Side-chain swaps in a minibinder against a nuclear transport factor 2 family protein

The target was a nuclear transport factor 2 family protein from Nocardiaceae.

Target sequence: MSDPTVADEQGPMLKLLAIEEIRQLKARYFRMLDTKDWDGFAAVFTPDAVLDSGAWTITGSDTIRDRVSASLEGITTVHHGHTAEITIDSPTTAHAIWAMADELHAGGHPERGLTGSGHYHEEYTQTDDGWRISRSQLTRLHISPLPGGFHVAIPGDN

Starting minibinder sequence: DEIEEVYEKAKEALEKLKEDGNEPNADKFFDYANELWKLFLEDPDDFTEEQTQFALFFMQNLQ

All structures and binding effects were computed rather than measured, and they may be mistaken.

Round 1 made the swap Lys38→Asp in the binder's second helix, and predicted binding was essentially unchanged. Lysine had hydrogen-bonded to the backbone of target Glu73, whereas aspartate found no steady partner, suggesting that the bond contributed little. The starting design remained the running best.

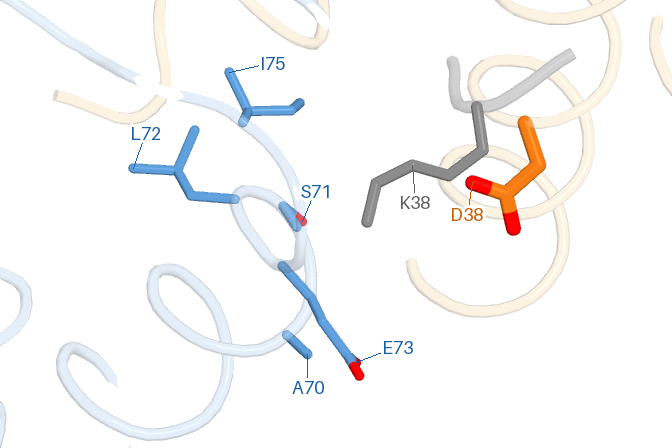
Lys38→Asp near target Ser71, Glu73 and Ile75, with the old side chain in gray, the new one in orange and target residues in blue. These views use one predicted model apiece and draw its polar contacts as dashes; the text goes by what most predictions agree on, which may be fewer bonds.

In round 2, Leu62→Phe in the third helix left the modelled interface about as good as before. Leucine had rested against target Val68, and the larger ring also reached Ile58, Arg67 and Ser71. Elsewhere, binder Pro44 lost contact with target Arg112. The wider reach brought no net benefit, and leucine was kept.

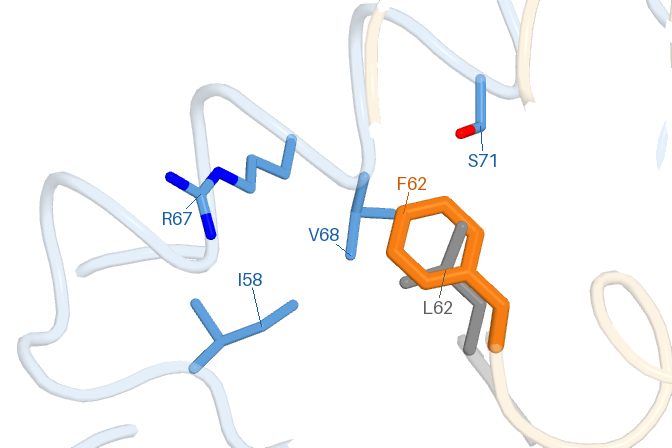
Leu62→Phe with target Ile58, Arg67, Val68 and Ser71.

Round 3 tested Leu41→Asp in the second helix, and the variant was predicted to bind more weakly. A nonpolar contact with target Ile75 gave way to a backbone hydrogen bond with target Arg112, while nearby binder residues picked up target Phe150 and His151. A charge may be poorly suited to this partly hydrophobic spot. The swap was dropped.

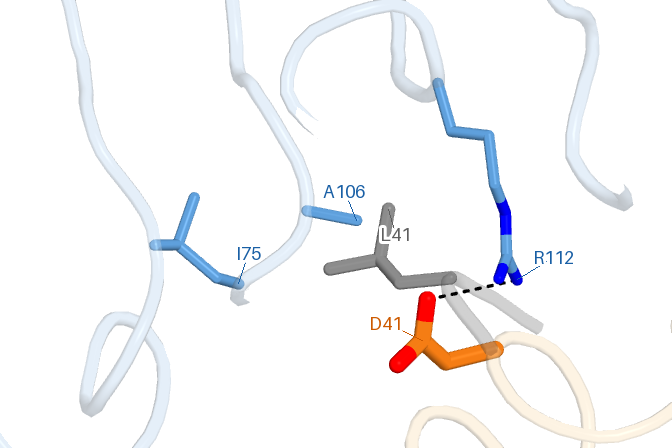
Leu41→Asp with target Ile75, Ala106 and Arg112.

With the neighbouring swap Phe40→Asp in round 4, the modelled interface deteriorated sharply. Phenylalanine had only grazed target Leu114, and the variant could not be placed reliably on the target, so the contacts did not explain the loss. The charge may have disturbed the binder's own packing or its approach to a nonpolar surface.

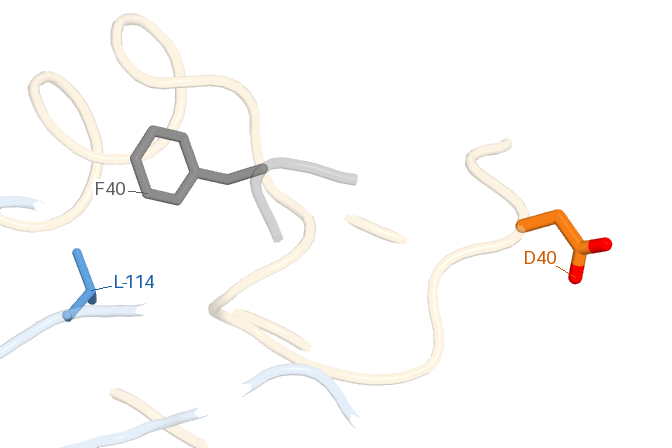
Phe40→Asp near target Leu114, with the variant overlaid on the earlier design's pose.

Round 5 tried Phe40→Ala, which made no appreciable difference to predicted binding. Alanine and binder Leu56 both met target Phe150, while binder Met59 parted from target Leu104. The ring therefore seemed dispensable, implying that the previous loss came from introducing aspartate. Phe40 stayed in the running best.

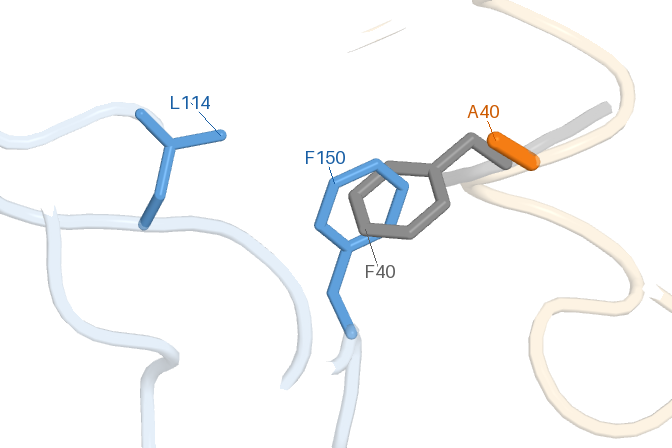
Phe40→Ala with target Leu114 and Phe150.

Round 6 combined Leu41→Tyr with Gln63→Leu at the binder's C-terminus, and weaker binding was predicted. Tyrosine kept the contact with target Ile75, added Ala106 and hydrogen-bonded to the Glu73 backbone. Leu63 retained a backbone hydrogen bond to target Tyr120 but lost the one to Tyr29, and exchanged target His79 for Val68. Neither swap could be blamed separately, and neither was kept.

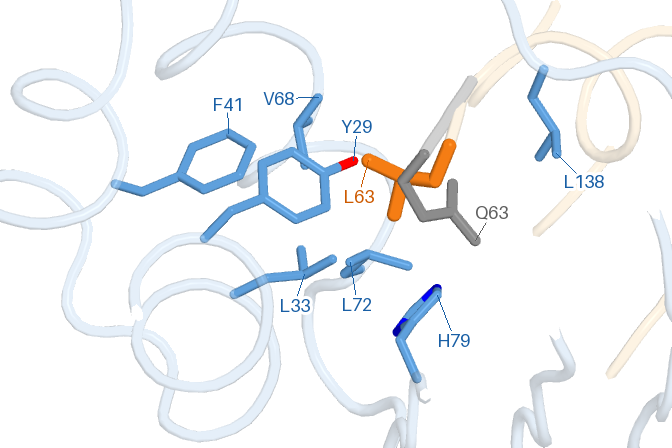
Gln63→Leu with target Tyr29, Leu33, Val68, Leu72 and His79.

Gln63→Ile, tested alone in round 7, was predicted to bind about as tightly as the running best. Isoleucine lay against target Val68, Leu72 and His79 and, like leucine, kept the backbone bond to Tyr120 without the one to Tyr29. The Tyr29 bond thus appeared unnecessary, at least with isoleucine in this pocket. Glutamine was retained.

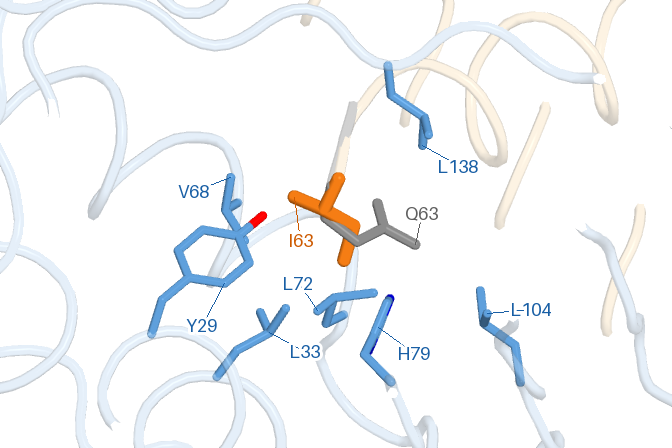
Gln63→Ile with target Tyr29, Leu33, Val68, Leu72 and His79.

In round 8, Leu56→Phe in the third helix neither improved nor worsened the modelled interface. The ring extended leucine's contact with target Leu114 to Ile143 and Pro145, and binder Gln60 gained a hydrogen bond to target Asp102. As at position 62, added contacts did not translate into an advantage, and the swap was set aside.

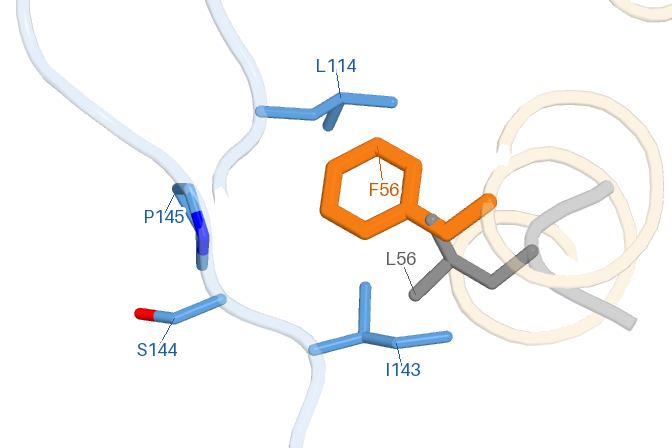
Leu56→Phe with target Leu114, Ile143, Ser144 and Pro145.

Round 9 introduced Asn61→Ser in the third helix, and the design was predicted to bind more tightly. Asparagine had touched target Ser53, whereas serine touched both Ser53 and Trp56. The shorter side chain may have let the helix settle closer to the tryptophan. The gain came despite the loss of a salt bridge between binder Glu23 and target Arg67, and this variant became the running best.

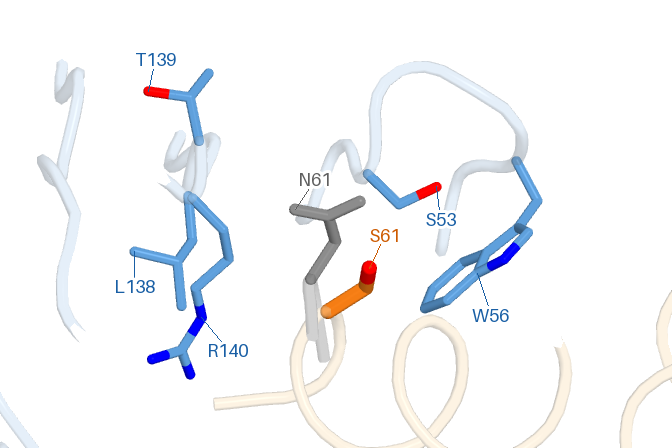
Asn61→Ser with target Ser53, Trp56, Leu138 and Arg140.

On that background, Gln60→Glu in round 10 left predicted binding level. Glutamate preserved the backbone hydrogen bond to target Arg140 and the contacts with Arg140 and Ile143, and also reached Leu114. Its charge sat close to target Asp102, a repulsion that the nearby arginine may have offset. The swap was not adopted.

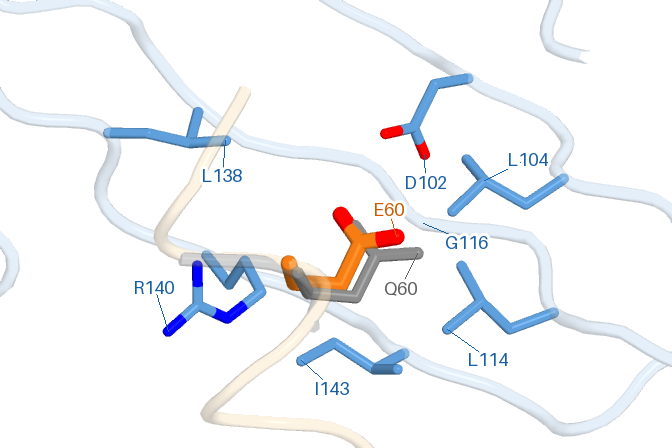
Gln60→Glu with target Asp102, Leu114, Arg140 and Ile143.

Round 11 made the third-helix swap Met59→Lys, and the variant was predicted to bind far more weakly. Methionine had nestled against target Ser71 and Leu104. Lysine still met Leu104 and hydrogen-bonded to the Ser71 backbone, but binder Asn34 lost its own bond to Ser71. Burying a charge in largely nonpolar surroundings probably cost more than the new bond returned, and methionine stayed.

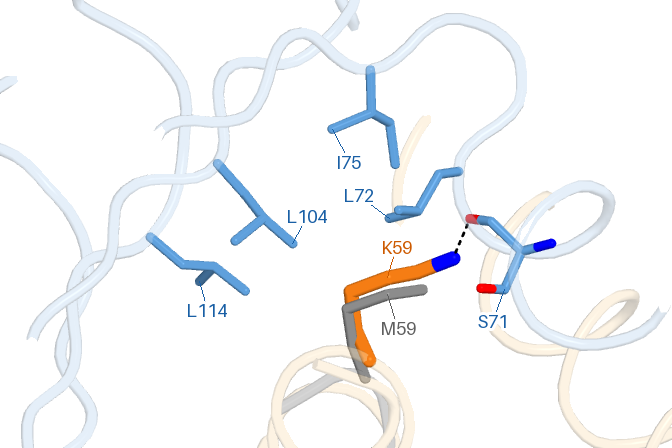
Met59→Lys with target Ser71, Leu72, Ile75, Leu104 and Leu114.

Asp27→Tyr in the second helix was paired with Gln60→Met in round 12, and the modelled interface deteriorated. Aspartate's salt bridge with target Arg67 was reduced to a glancing contact. Methionine kept glutamine's interactions with target Arg140 and Ile143 and added Leu104. The lost charge pair was a plausible cause, although the swaps were not separated. Both were discarded.

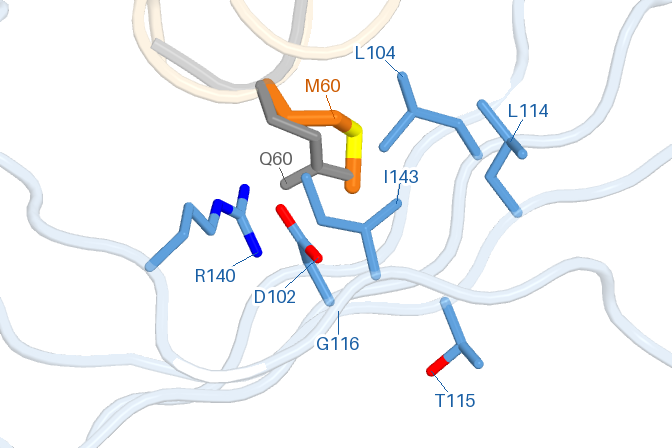
Gln60→Met with target Asp102, Leu104, Arg140 and Ile143.

In round 13, Gln60→Gly improved the modelled interface. Glycine gave up the side-chain contacts with target Arg140 and Ile143 but held the backbone hydrogen bond to Arg140, and binder Trp37 gained a contact with target Gly113. Removing the side chain may have relieved crowding against the target's strands. The running best now carried Gly60 and Ser61.

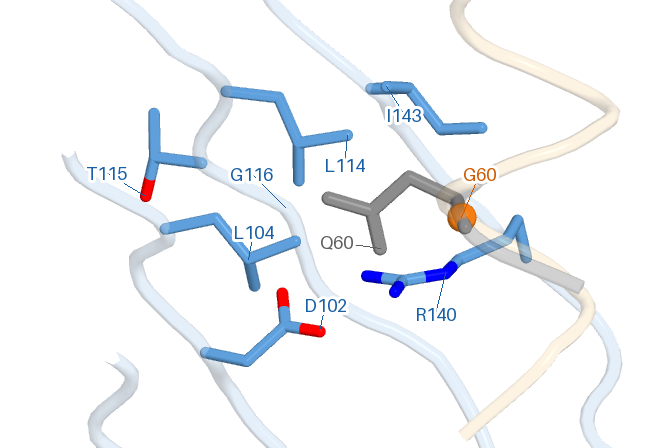
Gln60→Gly with target Asp102, Leu114, Arg140 and Ile143.

Round 14 tested Phe30→Ala in the second helix, which weakened predicted binding. The ring had covered target Trp56, Ile58 and Arg67, and alanine reached only Arg67. Binder Met59 also lost touch with target Leu104 and Leu114. A methyl group was apparently too small for this hydrophobic patch, and the swap was rejected.

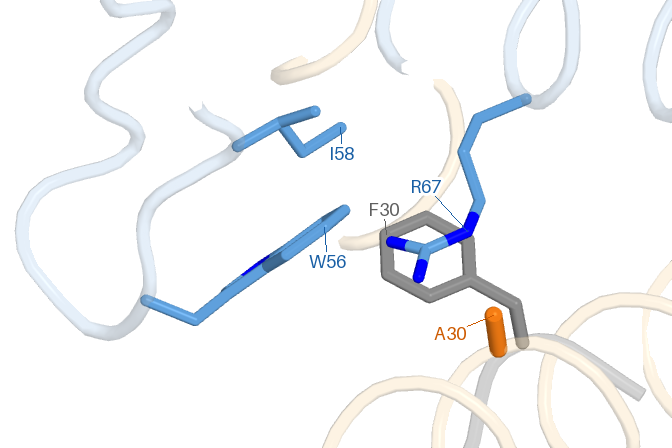
Phe30→Ala with target Trp56, Ile58 and Arg67.

Gly60→Tyr followed in round 15, and much weaker binding was predicted. Tyrosine pressed against target Asp102, Leu104, Leu114, Arg140 and Ile143, yet the backbone bond to Arg140 disappeared and binder Trp37 lost target Gly113 and Leu114. The bulky ring probably displaced the helix from its preferred seat, so glycine was kept.

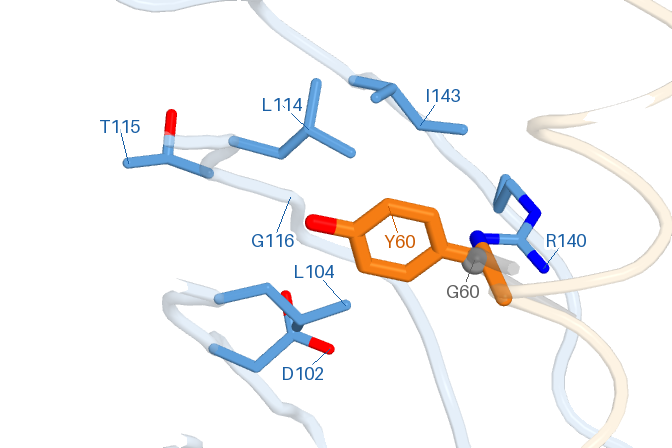
Gly60→Tyr with target Asp102, Leu104, Leu114, Arg140 and Ile143.

With Phe30→Asp in round 16, the modelled interface deteriorated severely. Aspartate formed a salt bridge with target Arg67 but left Trp56 and Ile58, and binder Leu62 separated from target Val68. Together with the alanine result, this suggested that position 30 needed nonpolar bulk, for which a charge pair was no substitute. Phe30 remained.

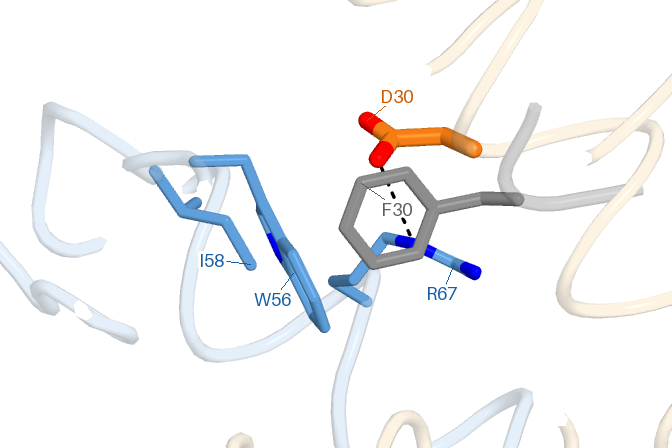
Phe30→Asp with target Trp56, Ile58 and Arg67.

Round 17 tried Leu56→Ile, with little effect on predicted binding. In the running best, leucine lay across target Leu114, Ile143 and Pro145, whereas isoleucine met Ile143 and Ser144. Since phenylalanine had also been neutral, the site seemed to accept several hydrophobic shapes. Leucine was retained.

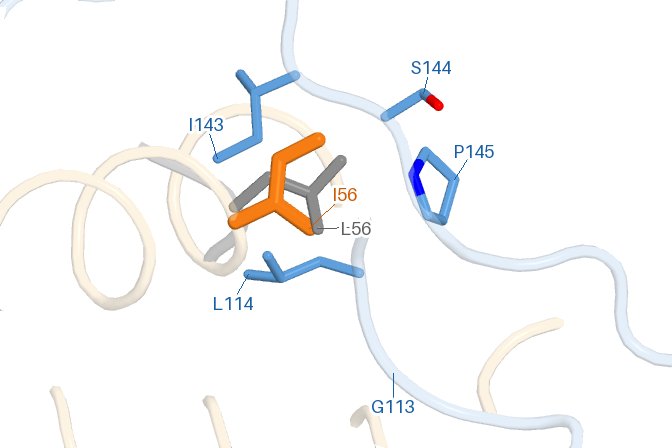
Leu56→Ile with target Leu114, Ile143, Ser144 and Pro145.

Round 18 combined Phe57→Leu and Gly60→Leu in the third helix, giving a design predicted to bind far more weakly. Phe57 had only brushed target Ser53, Ala55 and Ile143, and its replacement made no lasting contact. Leu60 touched target Arg140 and Ile143 but, like tyrosine, lost the backbone bond to Arg140. That parallel pointed to crowding at position 60, though a contribution from position 57 could not be excluded. Neither swap was carried forward.

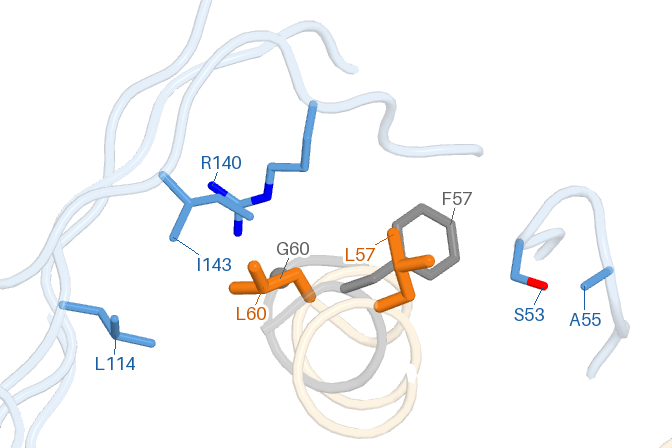
Gly60→Leu and Phe57→Leu with target Ser53, Ala55, Leu114, Arg140 and Ile143.

Round 19 combined Leu41→Val with Glu49→Arg in the third helix, and tighter binding was predicted. Leu41 by then contacted target Ile75 and Ala106 and made a backbone hydrogen bond to Arg112; valine kept all but Ile75. Binder Glu42 gained a hydrogen bond to target His109 and binder Leu56 reached target Ser144, while binder Gln63 lost a backbone bond to target His79. Position 49 had no steady target contact before or after. The smaller valine may have eased the fit against the target's loop, but arginine could have acted indirectly, so the credit belonged to the pair. Both entered the running best.

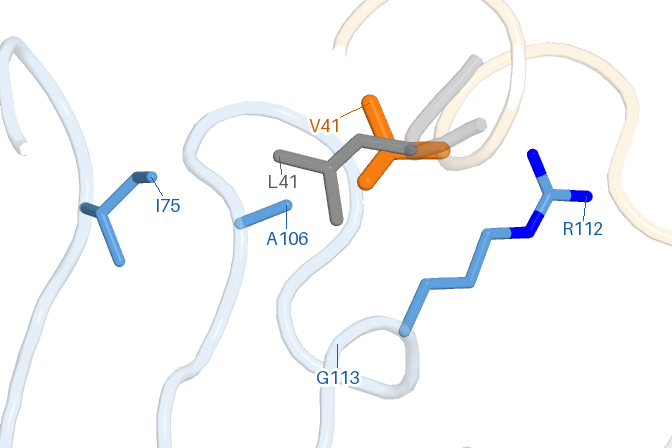
Leu41→Val with target Ile75, Ala106, Arg112 and Gly113.

The best design overall carried Leu41→Val, Glu49→Arg, Gln60→Gly and Asn61→Ser. It was predicted to bind far more tightly than the starting design, and its interface was modelled with confidence.

Final sequence: DEIEEVYEKAKEALEKLKEDGNEPNADKFFDYANELWKLFVEDPDDFTREQTQFALFFMGSLQ

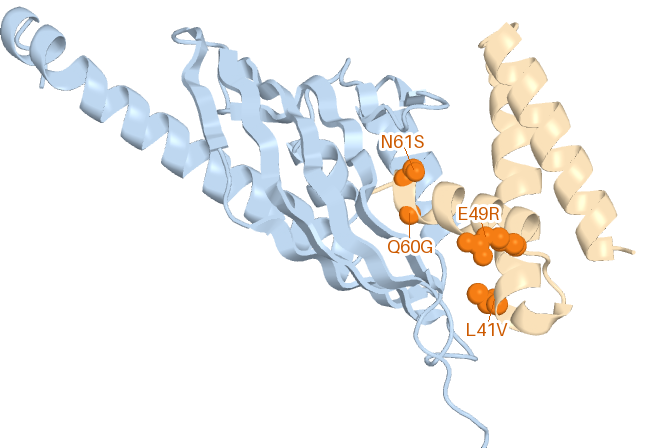
The final complex, with the target in pale blue, the binder in pale orange and the side chains that differ from the start as orange spheres.

Overall, the predictions favored a binder whose second and third helices presented a largely hydrophobic face, with small residues where the fit seemed tight. Position 30 did best with a large nonpolar side chain over target Trp56 and Ile58, and position 59 with uncharged methionine among target Ile75, Leu104 and Leu114. Glycine was preferred at 60, with its backbone bond to target Arg140 intact, and serine at 61 beside target Ser53 and Trp56. Valine at 41 was favored in combination with arginine at 49. The modelled interface also drew on binder Asp27 pairing with target Arg67, and on binder Phe29, Asn34, Trp37 and Phe58, although none of these was tested alone.

The predictions disfavored aspartate at binder positions 30, 40 and 41, lysine at 59, and bulk at 60. Positions 56, 62 and 63 tolerated hydrophobic alternatives without benefit. In these models, trimming selected side chains achieved more than enlarging others to collect extra contacts.